Side-chain swaps in a nanobody against a Micromonospora DUF952 protein

The target was a DUF952 domain-containing protein from Micromonospora.

Target sequence: MKLYHFTCSDAARLIERCGHLLPYPQVQLDGRKLVWFTDLEAPNRATLGLTSIRLHCDRMEYRVTVDVDAIRWVQYARQFTGRDRRRALSLNEAPGALPLHWLVLAEPVPVIAVERAR

Starting nanobody, numbered sequentially along the chain: QVQLQESGGGLVQAGGSLRLSCAASGSILGIELMDWDRQAPGKQRELVATIIVYLEPKYADSVKGRFTISRDNAKNTVYLQMNSLKPEDTAVYYCNAFIIDEDGNLRNYWGQGTQVTVSS

Structure prediction before any mutation:
């Protein structure tokens, strides 16, 4: 299925250099390496949970398109227990987030396109 | 903050070998890609070798079979083993990396360069 990843210029340059989305260590998930997607073609920052003031760039600058089978985040998150579960659930609670539209993979993903989204 | 430092350059006779090192230091959560580029006098900078997490290394055609890129993740260091050196390999060699800091931010970094001179 077609899925989308939204990011900023340095990450987009990396993706163009290697032709792939690479698994990315997740600070909130104890360094677990994931690639994140949405099935929303034109989401906003809130629906993706991209509202933190700690981000150094606007992760809505570029849209990356892939065609893969990925795991729904809410299904993937069922594996977590204890502290890891609480951390995973905190991601779902960002204001305006739509975590039912989030998908993940733990492996490199070939990209179809990298396009400026704004 | 993250810094890259190249080392291992110098003067060598044609047919000789050198090993370059690029050490990354600072607040590092992960390194996604590291390159070696080079720039000879009066020429444009060119990509020499690339090492990417999960993927096979890539090389410029001019160095295939002579140069080998490798990494030591425990030391956040990338190496370029340069064998069968030619005068045409004379250049300043730069390392470049895409690094994720401990806040989860991905940025591109460059080293200051190290000189390699291959004499006839």
């Amino acid at each position: 299925m077609k899925l989308y990843h939204f990011t900023c210029s340095d990450a987009a340059r990396l993706i163009e250099r290697c032709g792939h989305l690479l698994p990315y260590p997740q600070v909130q998930l104890d360094g677990r390496k994931l690639v994140w997607f949405t099935d929303l073609e034109a989401p906003n920052r809130a629906t993706l949970g991209l509202t933190s003031i700690r981000l150094h760039c606007d992760r809505m600058e570029y849209r990356v398109t892939v065609d893969v089978d990925a795991i729904r985040w809410v299904q993937y998150a069922r594996q977590f227990t204890g502290r890891d579960r609480r951390r995973a659930l905190s991601l779902n609670e960002a204001p305006g987030a739509l975590p039912l539209h989030w998908l993940v993979l733990a492996e490199p993903v070939p990209v179809i396109a990298v396009e400026r989204a704004r | 903050q993250v810094q890259l430092q190249e080392s291992g350059g110098g003067l060598v006779q044609a047919g000789g070998s050198l090993r370059l090192s690029c050490a990354a230091s600072g607040s590092i959560l992960g390194i996604e890609l590291m390159d070696w580029d080079r720039q000879a006098p009066g020429k444009q900078r060119e990509l020499v070798a690339t090492i990417i997490v999960y993927l096979e290394p890539k090389y410029a055609d001019s160095v295939k079979g002579r140069f080998t890129i490798s990494r030591d993740n425990a030391k956040n260091t990338v190496y370029l083993q340069m064998n069968s050196l030619k005068p045409e390999d004379t250049a300043v060699y730069y390392c470049n990396a895409f690094i994720i800091d401990e806040d989860g931010n991905l940025r591109n970094y460059w080293g200051q360069g190290t000189q390699v001179t291959v004499s006839s």

All structures and effects described here are computed predictions, untested in the laboratory.

The first design, N108Q in the binder's CDR3, ranked better than the start and became the running best. Like asparagine, glutamine made a backbone hydrogen bond to target D10, but it also hydrogen-bonded to target R13. Its extra methylene probably brought the amide within reach of the arginine.

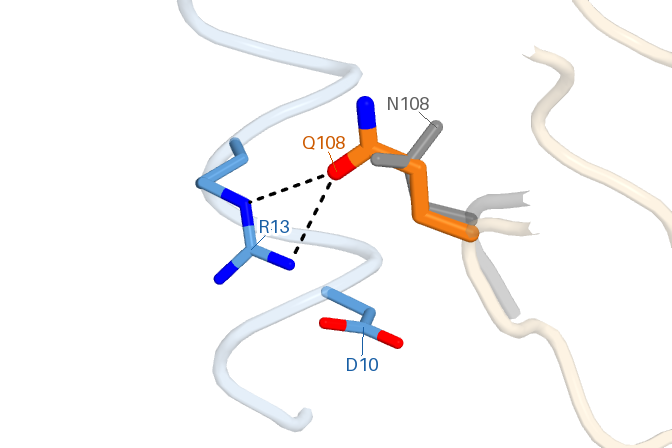
N108Q beside target D10 and R13, with the old side chain gray, the new one orange and target residues blue. These views use one predicted model apiece and draw its polar contacts as dashes; some don't hold up in repeat predictions, and the text doesn't count them.

With V53M in CDR2 and I100V in CDR3, predicted binding was unchanged. Methionine lay against target K33, whereas valine had only grazed target L22. At position 100, the smaller valine kept isoleucine's contacts with target Y24 and P25. Neither swap was retained.

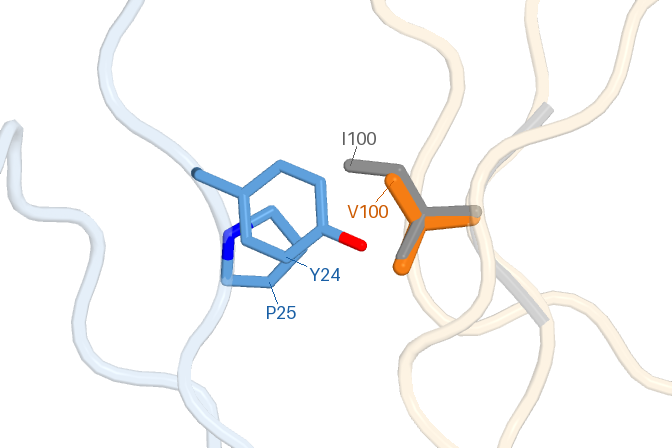
I100V with target Y24 and P25.

The CDR3 swap D103Y ranked about level with the running best and was dropped. Tyrosine still touched target R54 but could not form aspartate's salt bridge to it. A new backbone hydrogen bond from binder G104 to target Y24 may have offset that loss.

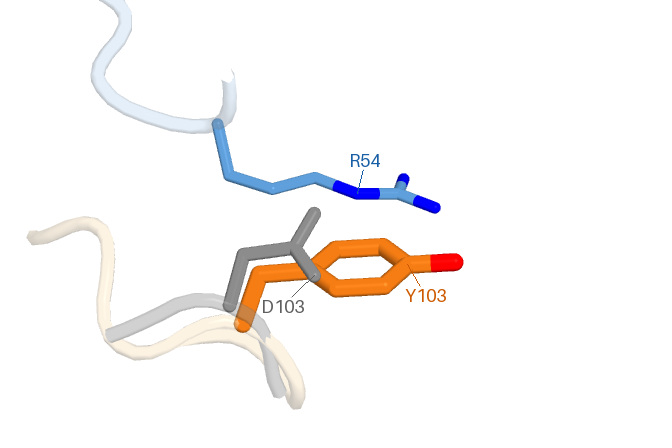
D103Y next to target R54.

F98Y, also in CDR3, left predicted binding about the same and was not kept. Phenylalanine had rested against target R13 and L14, while tyrosine held only L14. Backbone hydrogen bonds from binder L106 to target H56 and binder Q108 to target D10 also disappeared, so the contacts alone did not explain the level result.

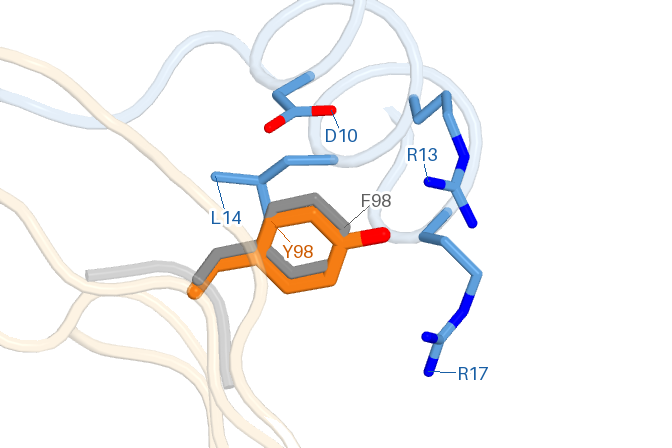
F98Y among target D10, R13, L14 and R17.

R107K in CDR3 made no real difference to the ranking and was set aside. Lysine, also long and positively charged, lay against target H56 as arginine had. Binder L106 lost its backbone hydrogen bond to H56, while binder G104 gained one to target Y24 and binder V53 settled against target L22.

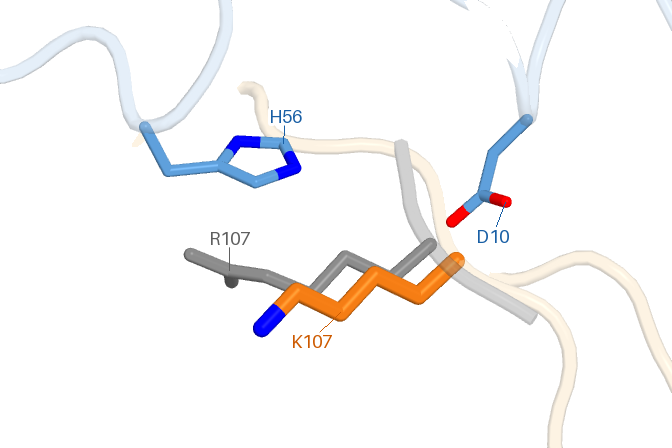
R107K with target D10 and H56.

The next design carried L33F in CDR1 and ranked far worse. Leucine had contacted target L14 on the helix, but with phenylalanine the nanobody could not be placed reliably on the target. The rigid ring may have been too bulky, although there were no dependable contacts to confirm this. Leucine stayed.

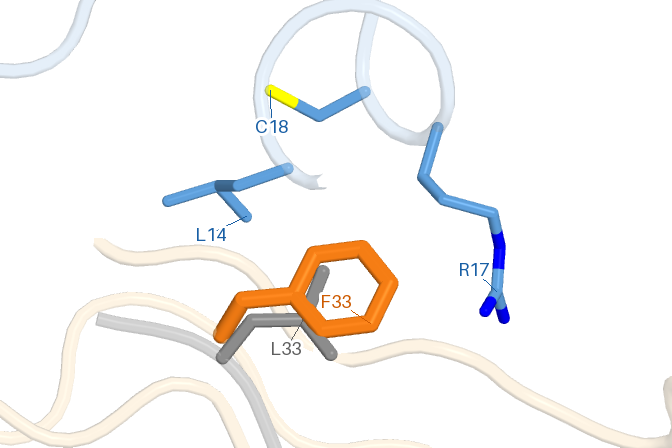
L33F near target L14, R17 and C18.

Together, G30D in CDR1 and V53A in CDR2 improved predicted binding, and both entered the running best. Glycine had made no lasting contact, whereas aspartate touched target P25 and formed a salt bridge with target K33. Alanine gave up valine's marginal contact with target L22. Elsewhere, binder D37 paired with target R17, and binder G104 and L106 made backbone hydrogen bonds to target Y24. Hydrogen bonds from binder T50, N105 and Q108 to target R17, R54 and D10, respectively, were lost. The charge pair with K33 was a plausible source of the gain, but neither swap was tried alone.

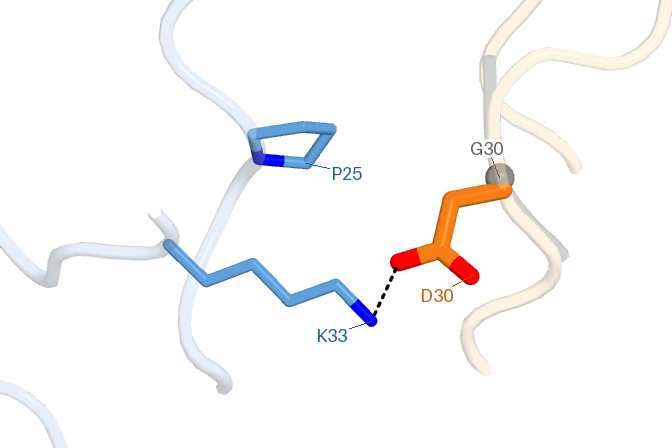
G30D with target P25 and K33.

I52F in CDR2 was predicted to weaken binding and was discarded. Isoleucine had spanned target C18 and L22, but phenylalanine touched only C18. The salt bridge from binder D37 to target R17 and hydrogen bonds from binder N105 and L106 also vanished, suggesting that the flat ring fitted less well than a branched chain and shifted the interface.

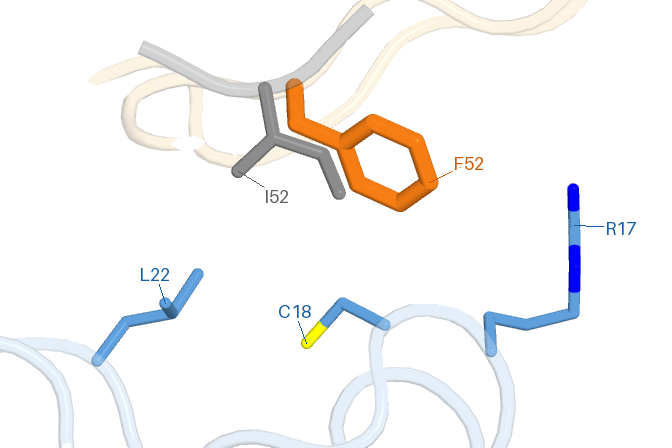
I52F near target R17, C18 and L22.

The modelled interface deteriorated with L29R in CDR1, which was not carried forward. Leucine had covered the nonpolar ring of target P25, while arginine found no consistent partner. Binder I100 also left P25, and binder G104 and N105 lost hydrogen bonds, although binder K58 gained one to the backbone of target C18. A charged group seemed poorly suited to covering the proline.

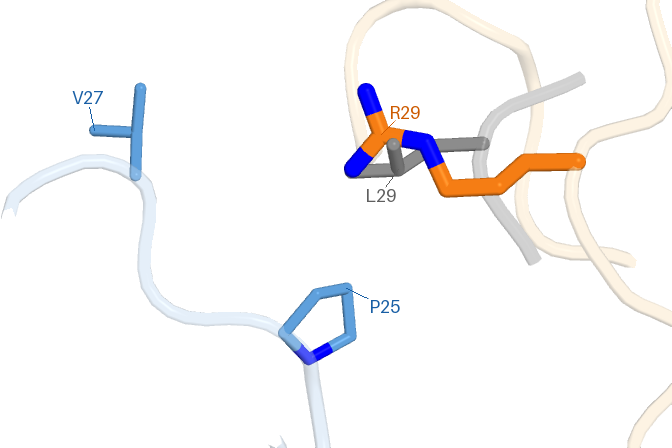
L29R with target P25 and V27.

E32M in CDR1 gave a large improvement in predicted binding and joined the running best. Glutamate had placed a negative charge against target L14 and L22, and methionine kept those contacts while adding target Y24. Binder Y54 and L55 also closed onto L22, and Y54 hydrogen-bonded to the backbone of target P23. Binder I52 left L22, and the links from binder D37 to target R17 and binder G104 to target Y24 were lost. A flexible, nonpolar chain probably filled this hydrophobic patch without the cost of stripping water from a carboxylate.

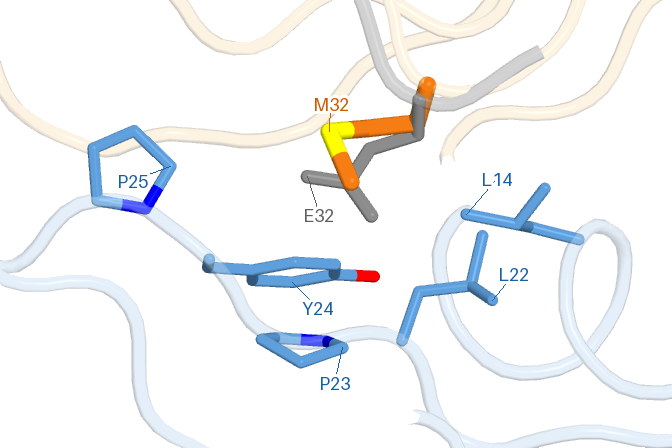
E32M among target L14, L22, P23, Y24 and P25.

Predicted binding was unchanged by E102L in CDR3, so glutamate remained. Both side chains merely brushed target V27, apparently too lightly for a more hydrophobic residue to help.

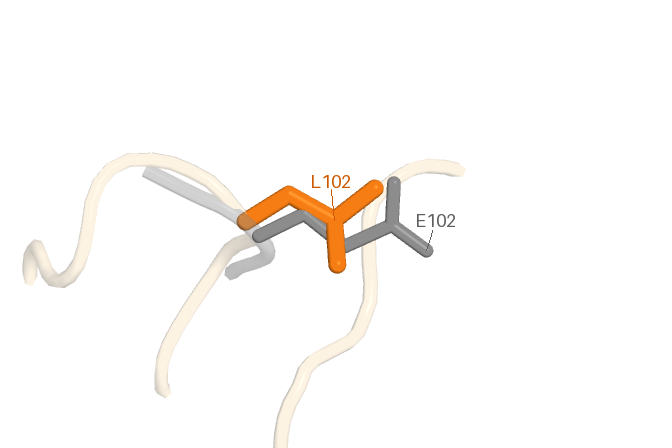
E102L, with no target residue near enough to be shown.

L33F, tried again on the updated running best, ranked worse and was dropped. Phenylalanine kept leucine's contacts with target L14 and R17 and added target C18, but binder M32 lost its contact with L14. The ring may have crowded its neighbour, consistent with the earlier suggestion that it was too bulky here.

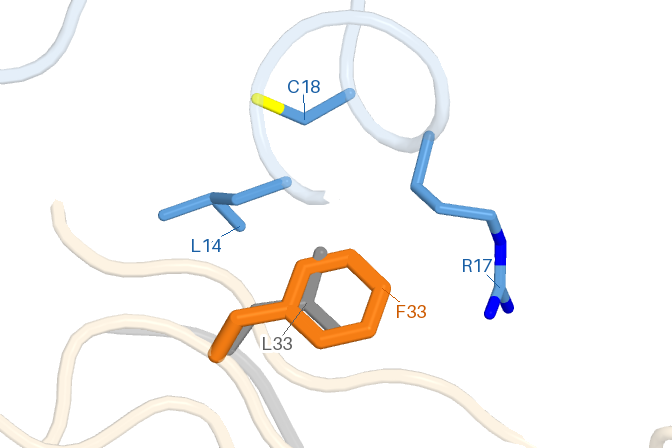
L33F on the updated design, with target L14, R17 and C18.

The design with M34V in CDR1 ranked about the same and was not adopted. Neither side chain engaged the target consistently. The salt bridge from binder D103 to target R54 disappeared without evident cost.

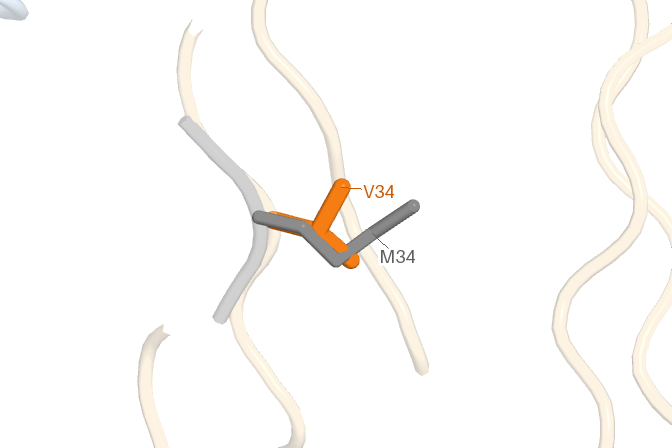
M34V, with no target residue close enough to draw.

P57T in CDR2 neither strengthened nor weakened predicted binding, and proline stayed. Neither residue made lasting contact with the target, which probably explained the tolerance.

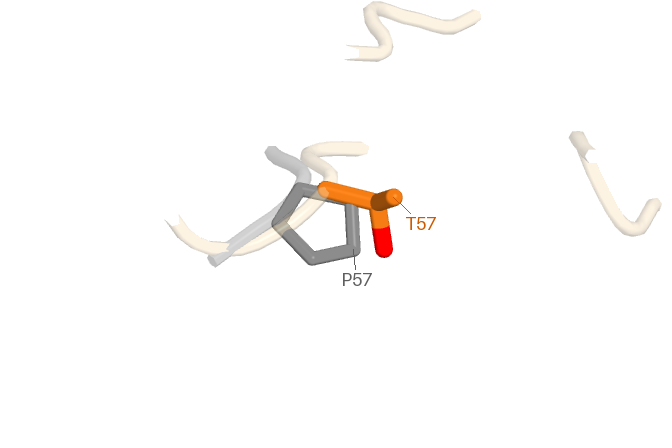
P57T, shown without target residues because none lies close enough.

Combining D30E in CDR1 with E102R in CDR3 left the ranking essentially unchanged, and neither was kept. Glutamate preserved the contact with target P25 and the salt bridge to target K33, suggesting that either acid could serve. Arginine at 102 only skimmed target V27, and binder D103 again lost its salt bridge to target R54.

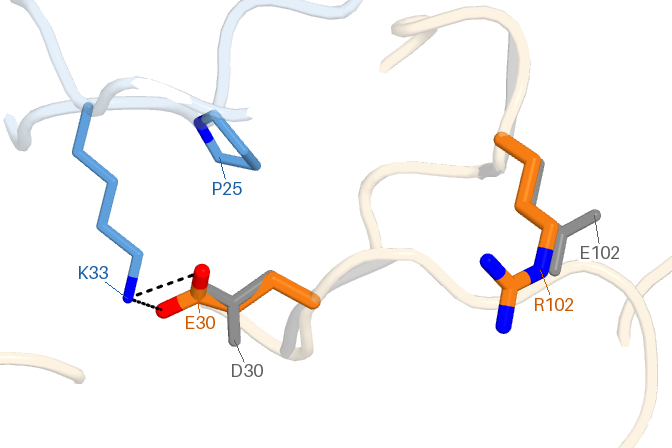
D30E and E102R, with target P25 and K33.

Predicted binding was sharply reduced by L55E in CDR2 together with N105L in CDR3, and both were discarded. Binder L55 had nestled against target H20, L22 and P108, whereas glutamate made only a hydrogen bond to H20. Leucine at 105 still touched target H56 but could not hydrogen-bond as asparagine had. Binder Y54 also lost its L22 contact and its hydrogen bond to P23, and binder D103 lost its salt bridge. Both swaps plausibly mismatched the local polarity, but their effects could not be separated.

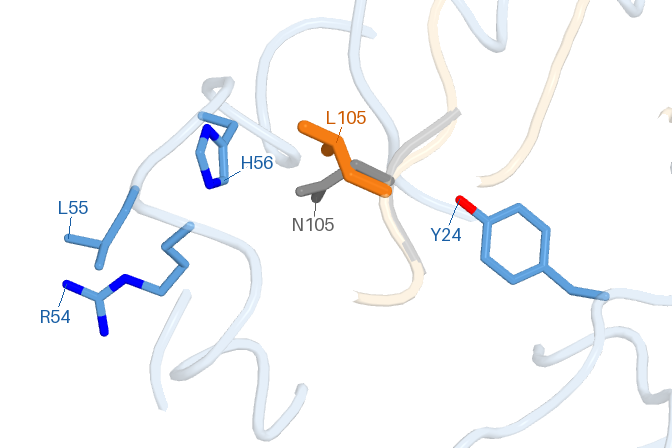
N105L near target Y24, R54, L55 and H56.

N105D in CDR3 ranked level with the running best and was not retained. Aspartate preserved asparagine's contact and hydrogen bond with target H56, and also bonded to its backbone and touched target L55. Binder R107 gained a hydrogen bond to H56 while binder L106 lost one, so the bonding appeared to rearrange without net benefit.

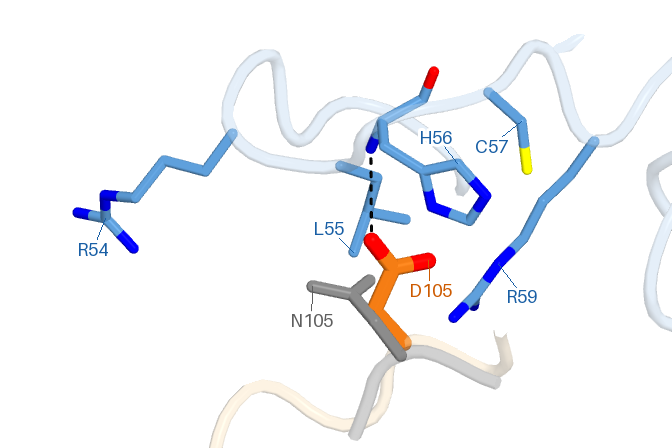
N105D with target R54, L55, H56, C57 and R59.

The best design overall carried G30D, E32M, V53A and N108Q. It ranked far better than the start, and its interface was predicted with confidence.

Final sequence: QVQLQESGGGLVQAGGSLRLSCAASGSILDIMLMDWDRQAPGKQRELVATIIAYLEPKYADSVKGRFTISRDNAKNTVYLQMNSLKPEDTAVYYCNAFIIDEDGNLRQYWGQGTQVTVSS

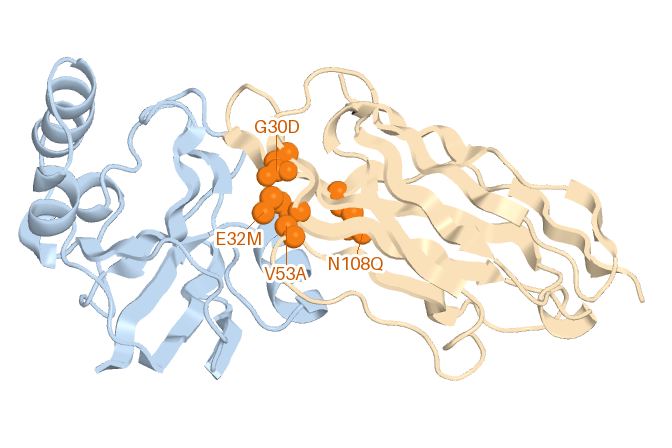
The final complex, with the target pale blue, the binder pale orange and the side chains that differ from the start as orange spheres.

The predictions favored a hydrophobic centre over target L14, L22, Y24 and P25. Methionine at binder position 32 gave the largest gain, supported by leucines at 29, 33, 55 and 106, isoleucines at 52 and 100, and aromatic rings at 54 and 98. Around this centre, the preferred design placed acids at binder positions 30 and 35 against target K33 and R17, glutamine at 108 near target D10 and R13, and a small hydrogen-bonding residue at 105 against target H56. Binder positions 34, 57, 102, 103 and 107 tolerated the swaps tried without benefiting. The predictions disfavored phenylalanine at 33 or 52, arginine at 29, glutamate at 32, and the pairing of an acid at 55 with leucine at 105.